The target is a DUF952 domain-containing protein from the fungal family Glomeraceae. The site is a loop and a neighbouring strand, approached here by an antibody Fv.

Target sequence: MYDFKVNFLYKILLTSHELPPLSSLEIPIPLTPLDKKDGFIHLSNSTQVIQTAVRFFGNEDEILVLKISYNQNGIKENVKWEAPPELEERFPHLYGDLLIKHIIDIVQVKRLKKGGDKGFEWPEGWLET

Starting antibody: VH: QVQLVQSGAEVKKPGASVKVSCKASGYSFTTIIMNWVRQAPGQGLEWMGEIYIQLGLTYYDEKFQGRVTMTRDTSISTAYMELSRLRSDDTAVYYCARNQRPDQPGFAYWGQGTTVTVSS VL: DIQMTQSPSFLSASVGDRVTITCRASQSISDSLAWYQQKPEKAPKRLIYKASTLDSGVPSRFSGSGSGTEFTLTISSLQPEDFATYYCQQYIIAPLTFGQGTKLEIK

Structure prediction before any mutation:
């Protein structure tokens, strides 16, 4: 199975993305424009999130990153691991709401002055499989 | 052991401001939501607002919007609640309280309370 | 905003009695409810979260039940140290709200 050792998934948001009160557990995180267009929420595993930040958020001085427990109700059963055409790598797509209760941590990650392969300063040990 | 220790009692005149501190010890300070709850004499518990310590993101009850400011200083593991333009009906015990984690809500840990008395 | 209404507001009982306190939410809160015990001059202490999950170190004579809009806290055999005011609290949506409290006194 592609997902049997996955414990955490990640979502990158712009720092301007509005978050509901974090105590409002059943309120969904507002969709990004891309997620609205595609009809599912784009998520990443711990290695994919680094590359996604570099490829699509390299112009941002800072980004927000949500850490999500994969093995919980409303996440695992609604995630499809799908590959874009012509690629073998599968990405987690959430077909359902991402609720506040699904999020176990949020960090703000800063862009490196001179971009490397990672492009951003990730907290040590924060990204986990 | 998680402990929340609040600053001491305050006596204020109407129109003044008060800033209550809540120092955390025992665990990570940055991955929690700190809540502020007050209790007027002989009355029940009233939620005032929250601060997500990691980012300083706040949400206030509409009743206090414009008068309350919640902040934190992660370097000394301390959260603050400031209430301005005090009135006599702001006389209360003010508590800080926290969840264990964002996905485990409810207030597992409470400070000892800070009595604020507003009198002319 | 979600209103939380407790009943009774005041309860007099004897040691050994079975005591039941109810809490009604103005709209469904699923199981997102906590119960707190508060003794005079003390901060509240969480007893139960998620409607029925007992916190560690809380005596087994305490139990919670319910979902949706109706919830109960039960003390199966009242002890002298159980004199306190009890509050329910919803935590499904901000602003987080408490019931008005139930004061439990010994006969």
């Amino acid at each position: 199975m592609y997902d049997f050792k996955v414990n955490f998934l990640y979502k990158i948001l712009l720092t301007s993305h509005e978050l509901p009160p974090l105590s409002s557990l059943e309120i969904p995180i507002p969709l990004t424009p891309l997620d609205k267009k595609d009809g599912f929420i784009h998520l990443s595993n711990s290695t994919q999130v680094i590359q996604t930040a570099v490829r699509f958020f390299g112009n941002e001085d800072e980004i927000l990153v949500l850490k999500i427990s994969y093995n919980q109700n409303g996440i695992k059963e609604n995630v499809k691991w799908e590959a874009p055409p012509e690629l073998e790598e599968r990405f987690p797509h959430l077909y359902g709401d991402l609720l506040i209760k699904h999020i176990i941590d949020i960090v703000q990650v800063k862009r490196l002055k001179k971009g490397g392969d990672k492009g951003f300063e990730w907290p040590e040990g924060w990204l986990e499989t | 052991q998680v402990q929340l220790v609040q600053s001491g009692a305050e006596v204020k005149k109407p129109g003044a401001s008060v800033k209550v501190s809540c120092k955390a010890s025992g665990y990570s300070f940055t991955t929690i939501i700190m809540n502020w709850v007050r209790q007027a004499p002989g009355q029940g518990l009233e939620w005032m607002g929250e601060i997500y310590i990691q980012l300083g993101l706040t949400y206030y009850d509409e009743k206090f919007q414009g008068r309350v400011t919640m902040t934190r200083d992660t370097s000394i593991s301390t959260a603050y609640m400031e209430l301005s333009r005090l009135r006599s009906d702001d006389t209360a015990v003010y508590y800080c309280a926290r969840n264990q984690r964002p996905d485990q809500p409810g207030f597992a840990y409470w400070g000892q309370g800070t009595t604020v008395t507003v009198s002319s | 905003d979600i209103q939380m209404t407790q009943s009774p507001s005041f309860l007099s009982a004897s040691v050994g009695d079975r005591v039941t306190i109810t809490c009604r939410a103005s709209q469904s809160i699923s199981d997102s409810l906590a119960w707190y015990q508060q003794k005079p001059e003390k901060a509240p202490k969480r007893l139960i979260y998620k409607a029925s999950t007992l916190d560690s170190g809380v005596p087994s004579r305490f139990s919670g039940s319910g979902s949706g809009t109706e919830f109960t806290l039960t003390i199966s055999s009242l002890q002298p140290e159980d004199f306190a005011t009890y509050y329910c609290q919803q935590y499904i949506i901000a602003p987080l709200t408490f019931g008005q409290g139930t004061k439990l006194e010994i006969k």

Numbering is sequential along each chain. Initially, both antibody chains meet the target loop at P21–E26, and the heavy chain reaches the strand around target I106. All structures and binding outcomes here are computational estimates, not measurements.

## Candidate 1

With heavy-chain Q54W and Y59I plus light-chain A94H, predicted binding is much weaker. In the parent, heavy-chain Y59 and light-chain A94 rest against target P21. Reshaping that contact may hurt, but the variant cannot be placed reliably enough to tell.

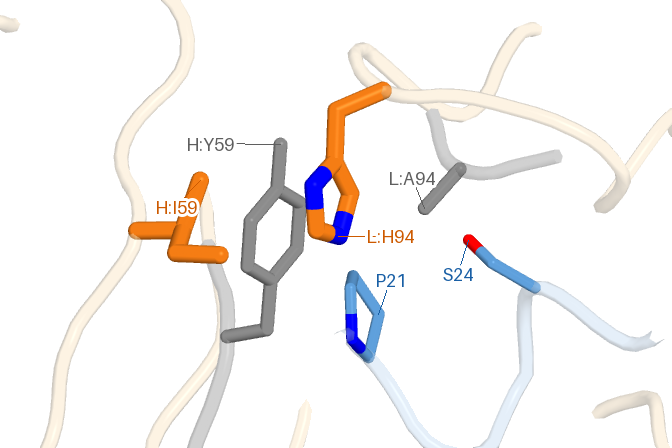
Light-chain A94H and heavy-chain Y59I, old side chains gray and new orange, with target P21 and S24 in blue. Dashes in these pictures mark polar contacts in a single prediction; the description keeps to bonds found in a majority of the models.

## Candidate 2

Heavy-chain E50T and Y52R with light-chain L96R lower predicted affinity sharply. The parent's heavy-chain E50 hydrogen-bonds to target L22 and S23, which threonine is probably too short to match, and the arginines replace uncharged packing residues. The modelled complex is uncertain, and the starting antibody remains the parent.

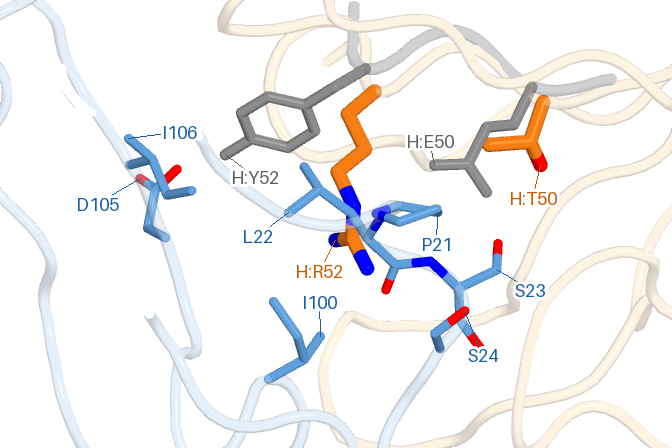
Heavy-chain Y52R and E50T, overlaid on the parent's pose, near target P21–S24, D105 and I106.

## Candidate 3

Heavy-chain P102F with light-chain Y91N and I92A raises predicted affinity sharply. Proline only grazes target I104, whereas phenylalanine lies against target L22, I103, I104 and I106. Covering this hydrophobic patch plausibly helps, though light-chain N91 and A92 also add backbone hydrogen bonds to target L25 and E26. This becomes the parent.

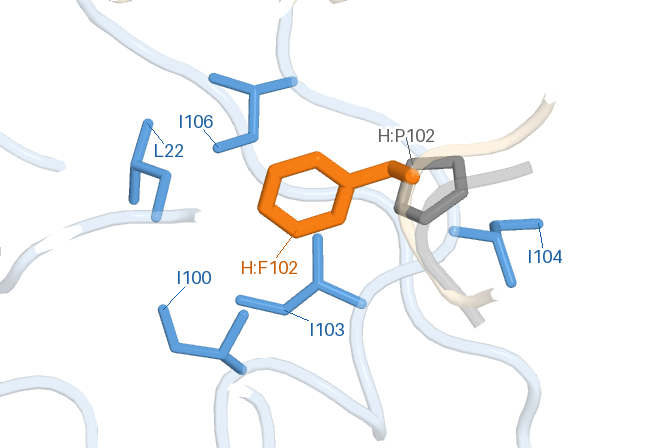
Heavy-chain P102F among target L22, I100, I103, I104 and I106.

## Candidate 4

The predicted effect of heavy-chain Y52F and Q54L plus light-chain I93S is positive. Leucine settles against target Q108, which glutamine hardly reaches, perhaps improving the fit along the strand. The other two positions keep their contacts with target L22 and I27. All three swaps carry forward.

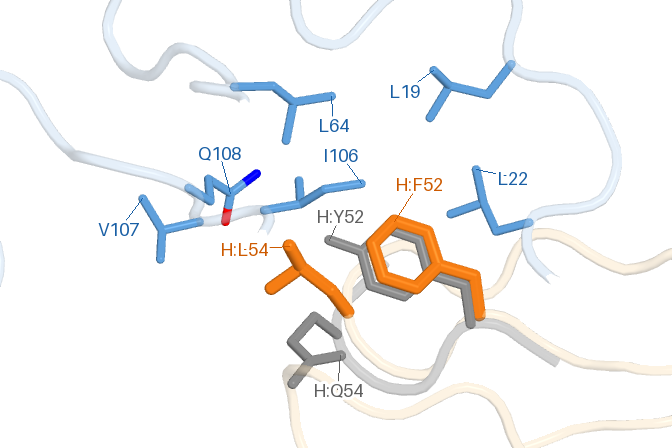
Heavy-chain Y52F and Q54L beside target L22, L64 and I106–Q108.

## Candidate 5

Combining heavy-chain E50D, Y59F and F102D makes predicted binding far weaker. Heavy-chain D102 loses the hydrophobic patch, a poor setting for a carboxylate. Heavy-chain D50 keeps a hydrogen bond to target S23 but, being shorter, misses the loop's backbone. The parent stays.

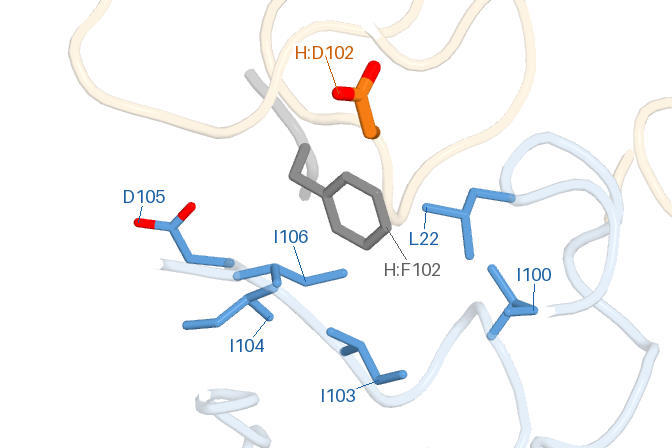
Heavy-chain F102D with target L22, I100 and I103–I106.

## Candidate 6

Heavy-chain I33Q and Y59I with light-chain A92K have a large negative predicted effect. Lysine loses alanine's backbone hydrogen bond to target E26. Glutamine gains a bond to target S23 but brings a polar group beside target L22, which may be costly. None is kept.

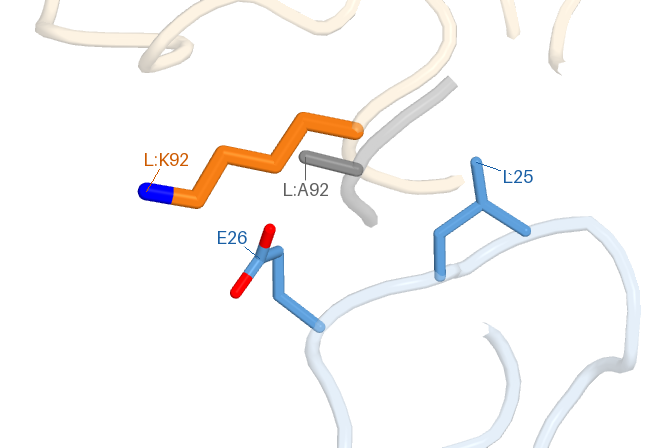
Light-chain A92K beside target L25 and E26.

## Candidate 7

Predicted affinity is lower with heavy-chain F102M and light-chain S30F and A92V. Methionine covers less of the strand, and light-chain F30 gives up a hydrogen bond to target K101. Valine loses the backbone bonds to target L25 and E26, so several losses could contribute.

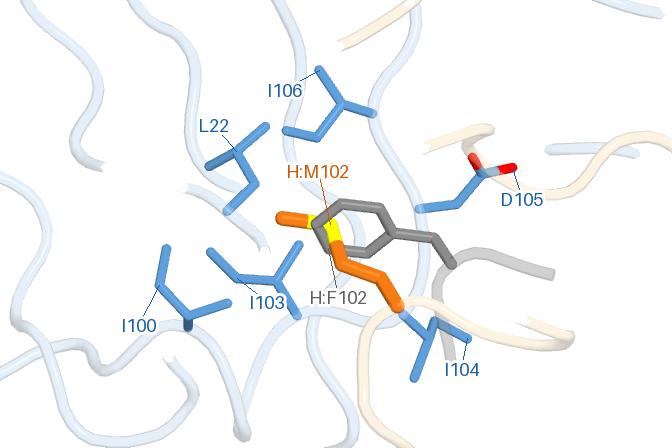
Heavy-chain F102M with target L22, I100 and I103–I106.

## Candidate 8

Heavy-chain E50L with light-chain S93M and L96G weakens predicted binding greatly. Leucine still touches target S23, but its side chain cannot replace glutamate's hydrogen bonds. Glycine removes another contact with that serine, probably leaving the loop poorly held.

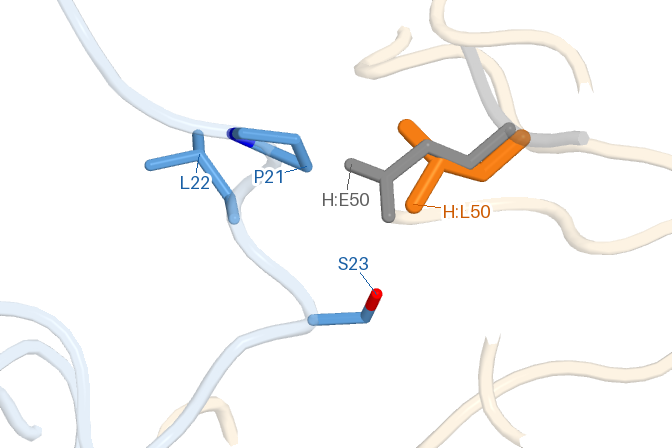
Heavy-chain E50L beside target P21, L22 and S23.

## Candidate 9

After heavy-chain Y59F and F102L plus light-chain S32N, predicted affinity is essentially unchanged. Each swap preserves a role: phenylalanine meets target P21, leucine occupies the hydrophobic patch, and asparagine hydrogen-bonds to target E26. The patch apparently does not require an aromatic ring. Candidate 4 remains the parent.

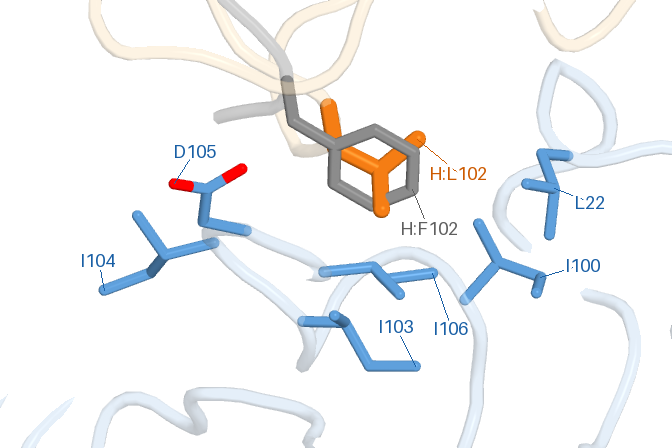
Heavy-chain F102L among target L22, I100 and I103–I106.

## Candidate 10

For heavy-chain F52I with light-chain S30E and A94H, the predicted effect is strongly negative. Light-chain E30 trades a hydrogen bond to target K101 for contact with target E26, where like charges may repel. Isoleucine still meets target L22 and histidine adds a bond to target S24, so their contacts reveal no clear penalty.

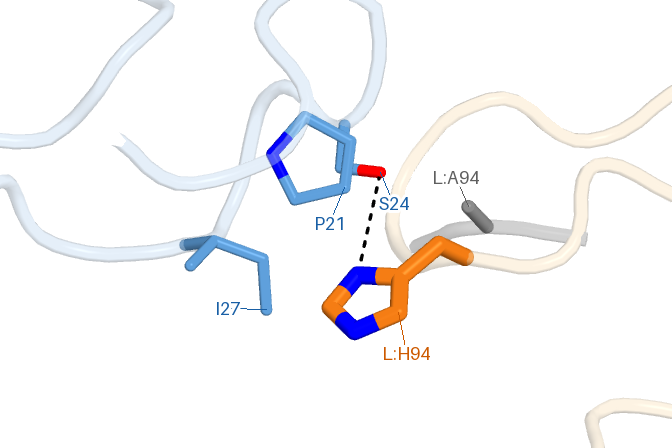
Light-chain A94H with target P21, S24 and I27.

## Candidate 11

Heavy-chain I33V, D103Q and A108L give stronger predicted binding. Where aspartate contacts only target I104, the longer, neutral glutamine also reaches target K101 and I103, and may better suit the edge of the hydrophobic patch. Valine stays against target L22, while heavy-chain L108 makes no persistent target contact. This is the new parent.

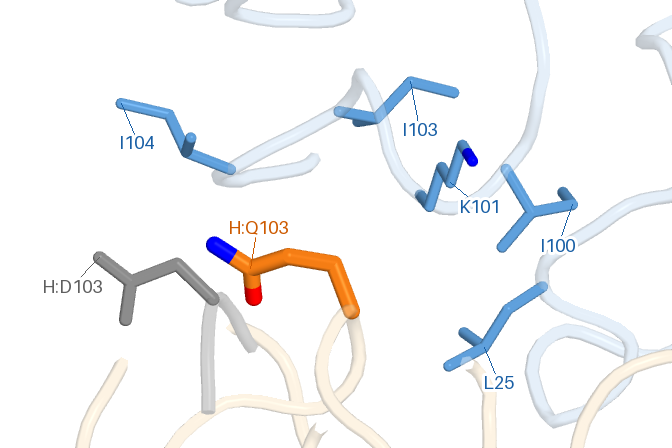
Heavy-chain D103Q near target K101, I103 and I104, with the old antibody overlaid on the new pose.

## Candidate 12

The predicted effect of heavy-chain M34I and Q104E with light-chain S32A is about neutral. Neither heavy-chain position has much contact with the target. Alanine drops serine's hydrogen bond to target E26, suggesting that this bond is dispensable. The parent is retained.

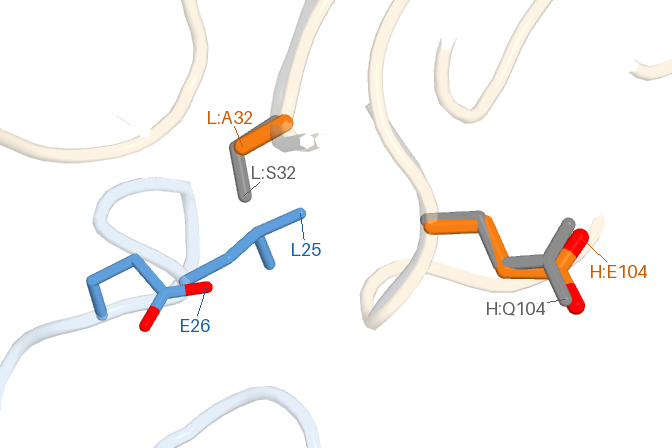
Light-chain S32A and heavy-chain Q104E near target L25 and E26.

## Candidate 13

Heavy-chain F52Y, L55S and F102M give lower predicted affinity. Tyrosine loses contact with target I106, serine with target L64, and methionine with target I100. Thinner hydrophobic packing is a likely cause, though no single swap can be blamed.

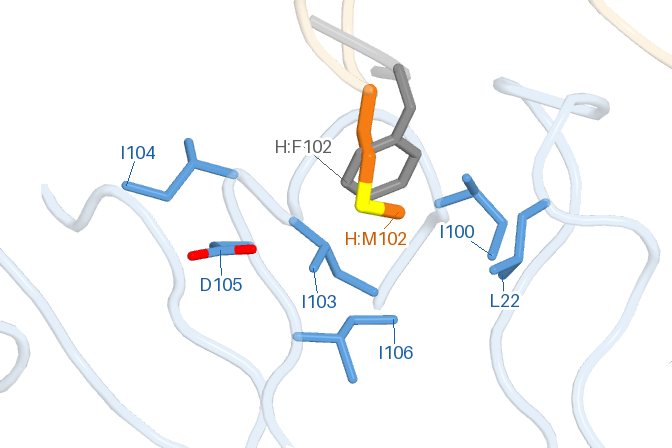
Heavy-chain F102M beside target L22, I100 and I103–I106.

## Candidate 14

Predicted binding is far weaker with heavy-chain E50L and F52I plus light-chain I29R. Leucine again forfeits the hydrogen bonds to target L22 and S23, and isoleucine no longer reaches target I106. Heavy-chain T31 and N35 also lose hydrogen bonds, suggesting a wider disturbance. The arginine finds no lasting target partner.

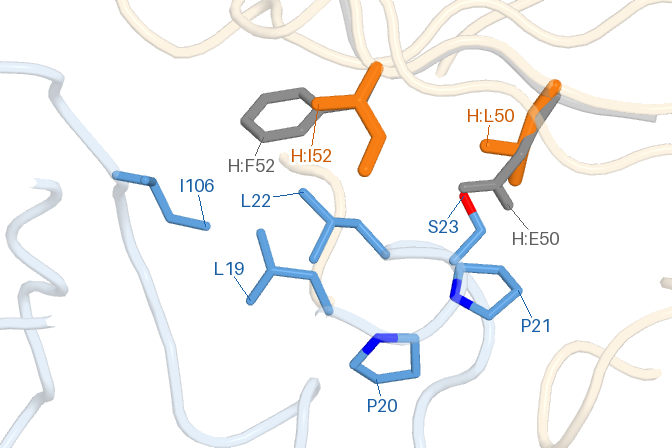
Heavy-chain E50L and F52I with target L19–S23 and I106.

## What the predictions favor

Candidate 11 is the best overall, with much higher predicted affinity than the start and a confidently modelled interface. It carries heavy-chain I33V, Y52F, Q54L, P102F, D103Q and A108L, and light-chain Y91N, I92A and I93S.

Final antibody: VH: QVQLVQSGAEVKKPGASVKVSCKASGYSFTTIVMNWVRQAPGQGLEWMGEIFILLGLTYYDEKFQGRVTMTRDTSISTAYMELSRLRSDDTAVYYCARNQRFQQPGFLYWGQGTTVTVSS VL: DIQMTQSPSFLSASVGDRVTITCRASQSISDSLAWYQQKPEKAPKRLIYKASTLDSGVPSRFSGSGSGTEFTLTISSLQPEDFATYYCQQNASAPLTFGQGTKLEIK

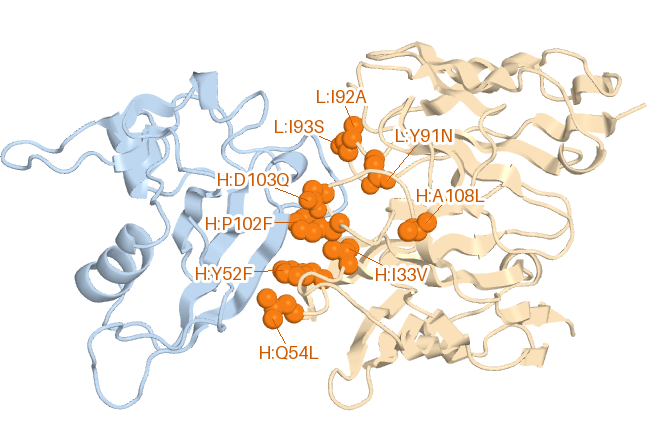
The final complex, with the target pale blue, the antibody pale orange and side chains changed from the start as orange spheres.

Because swaps always come in groups, preferences at single positions are inferences. At the patch formed by target L22, I100, I103 and I106, the predictions favor phenylalanine or leucine at heavy-chain 102; designs with proline, methionine or aspartate there fare worse. Around it they favor hydrophobic heavy-chain V33, F52, L54 and L55, with neutral Q103 at the edge.

Along the target loop, they favor heavy-chain E50 for its reach and hydrogen bonds, and an aromatic ring at heavy-chain 59 against target P21. Compact light-chain N91, A92 and A94 complete the grip through their backbones. The changes to avoid appear to be replacing heavy-chain E50, putting isoleucine at heavy-chain 52 or 59, enlarging light-chain A92 or A94, and adding negative charge on the hydrophobic patch or beside target E26.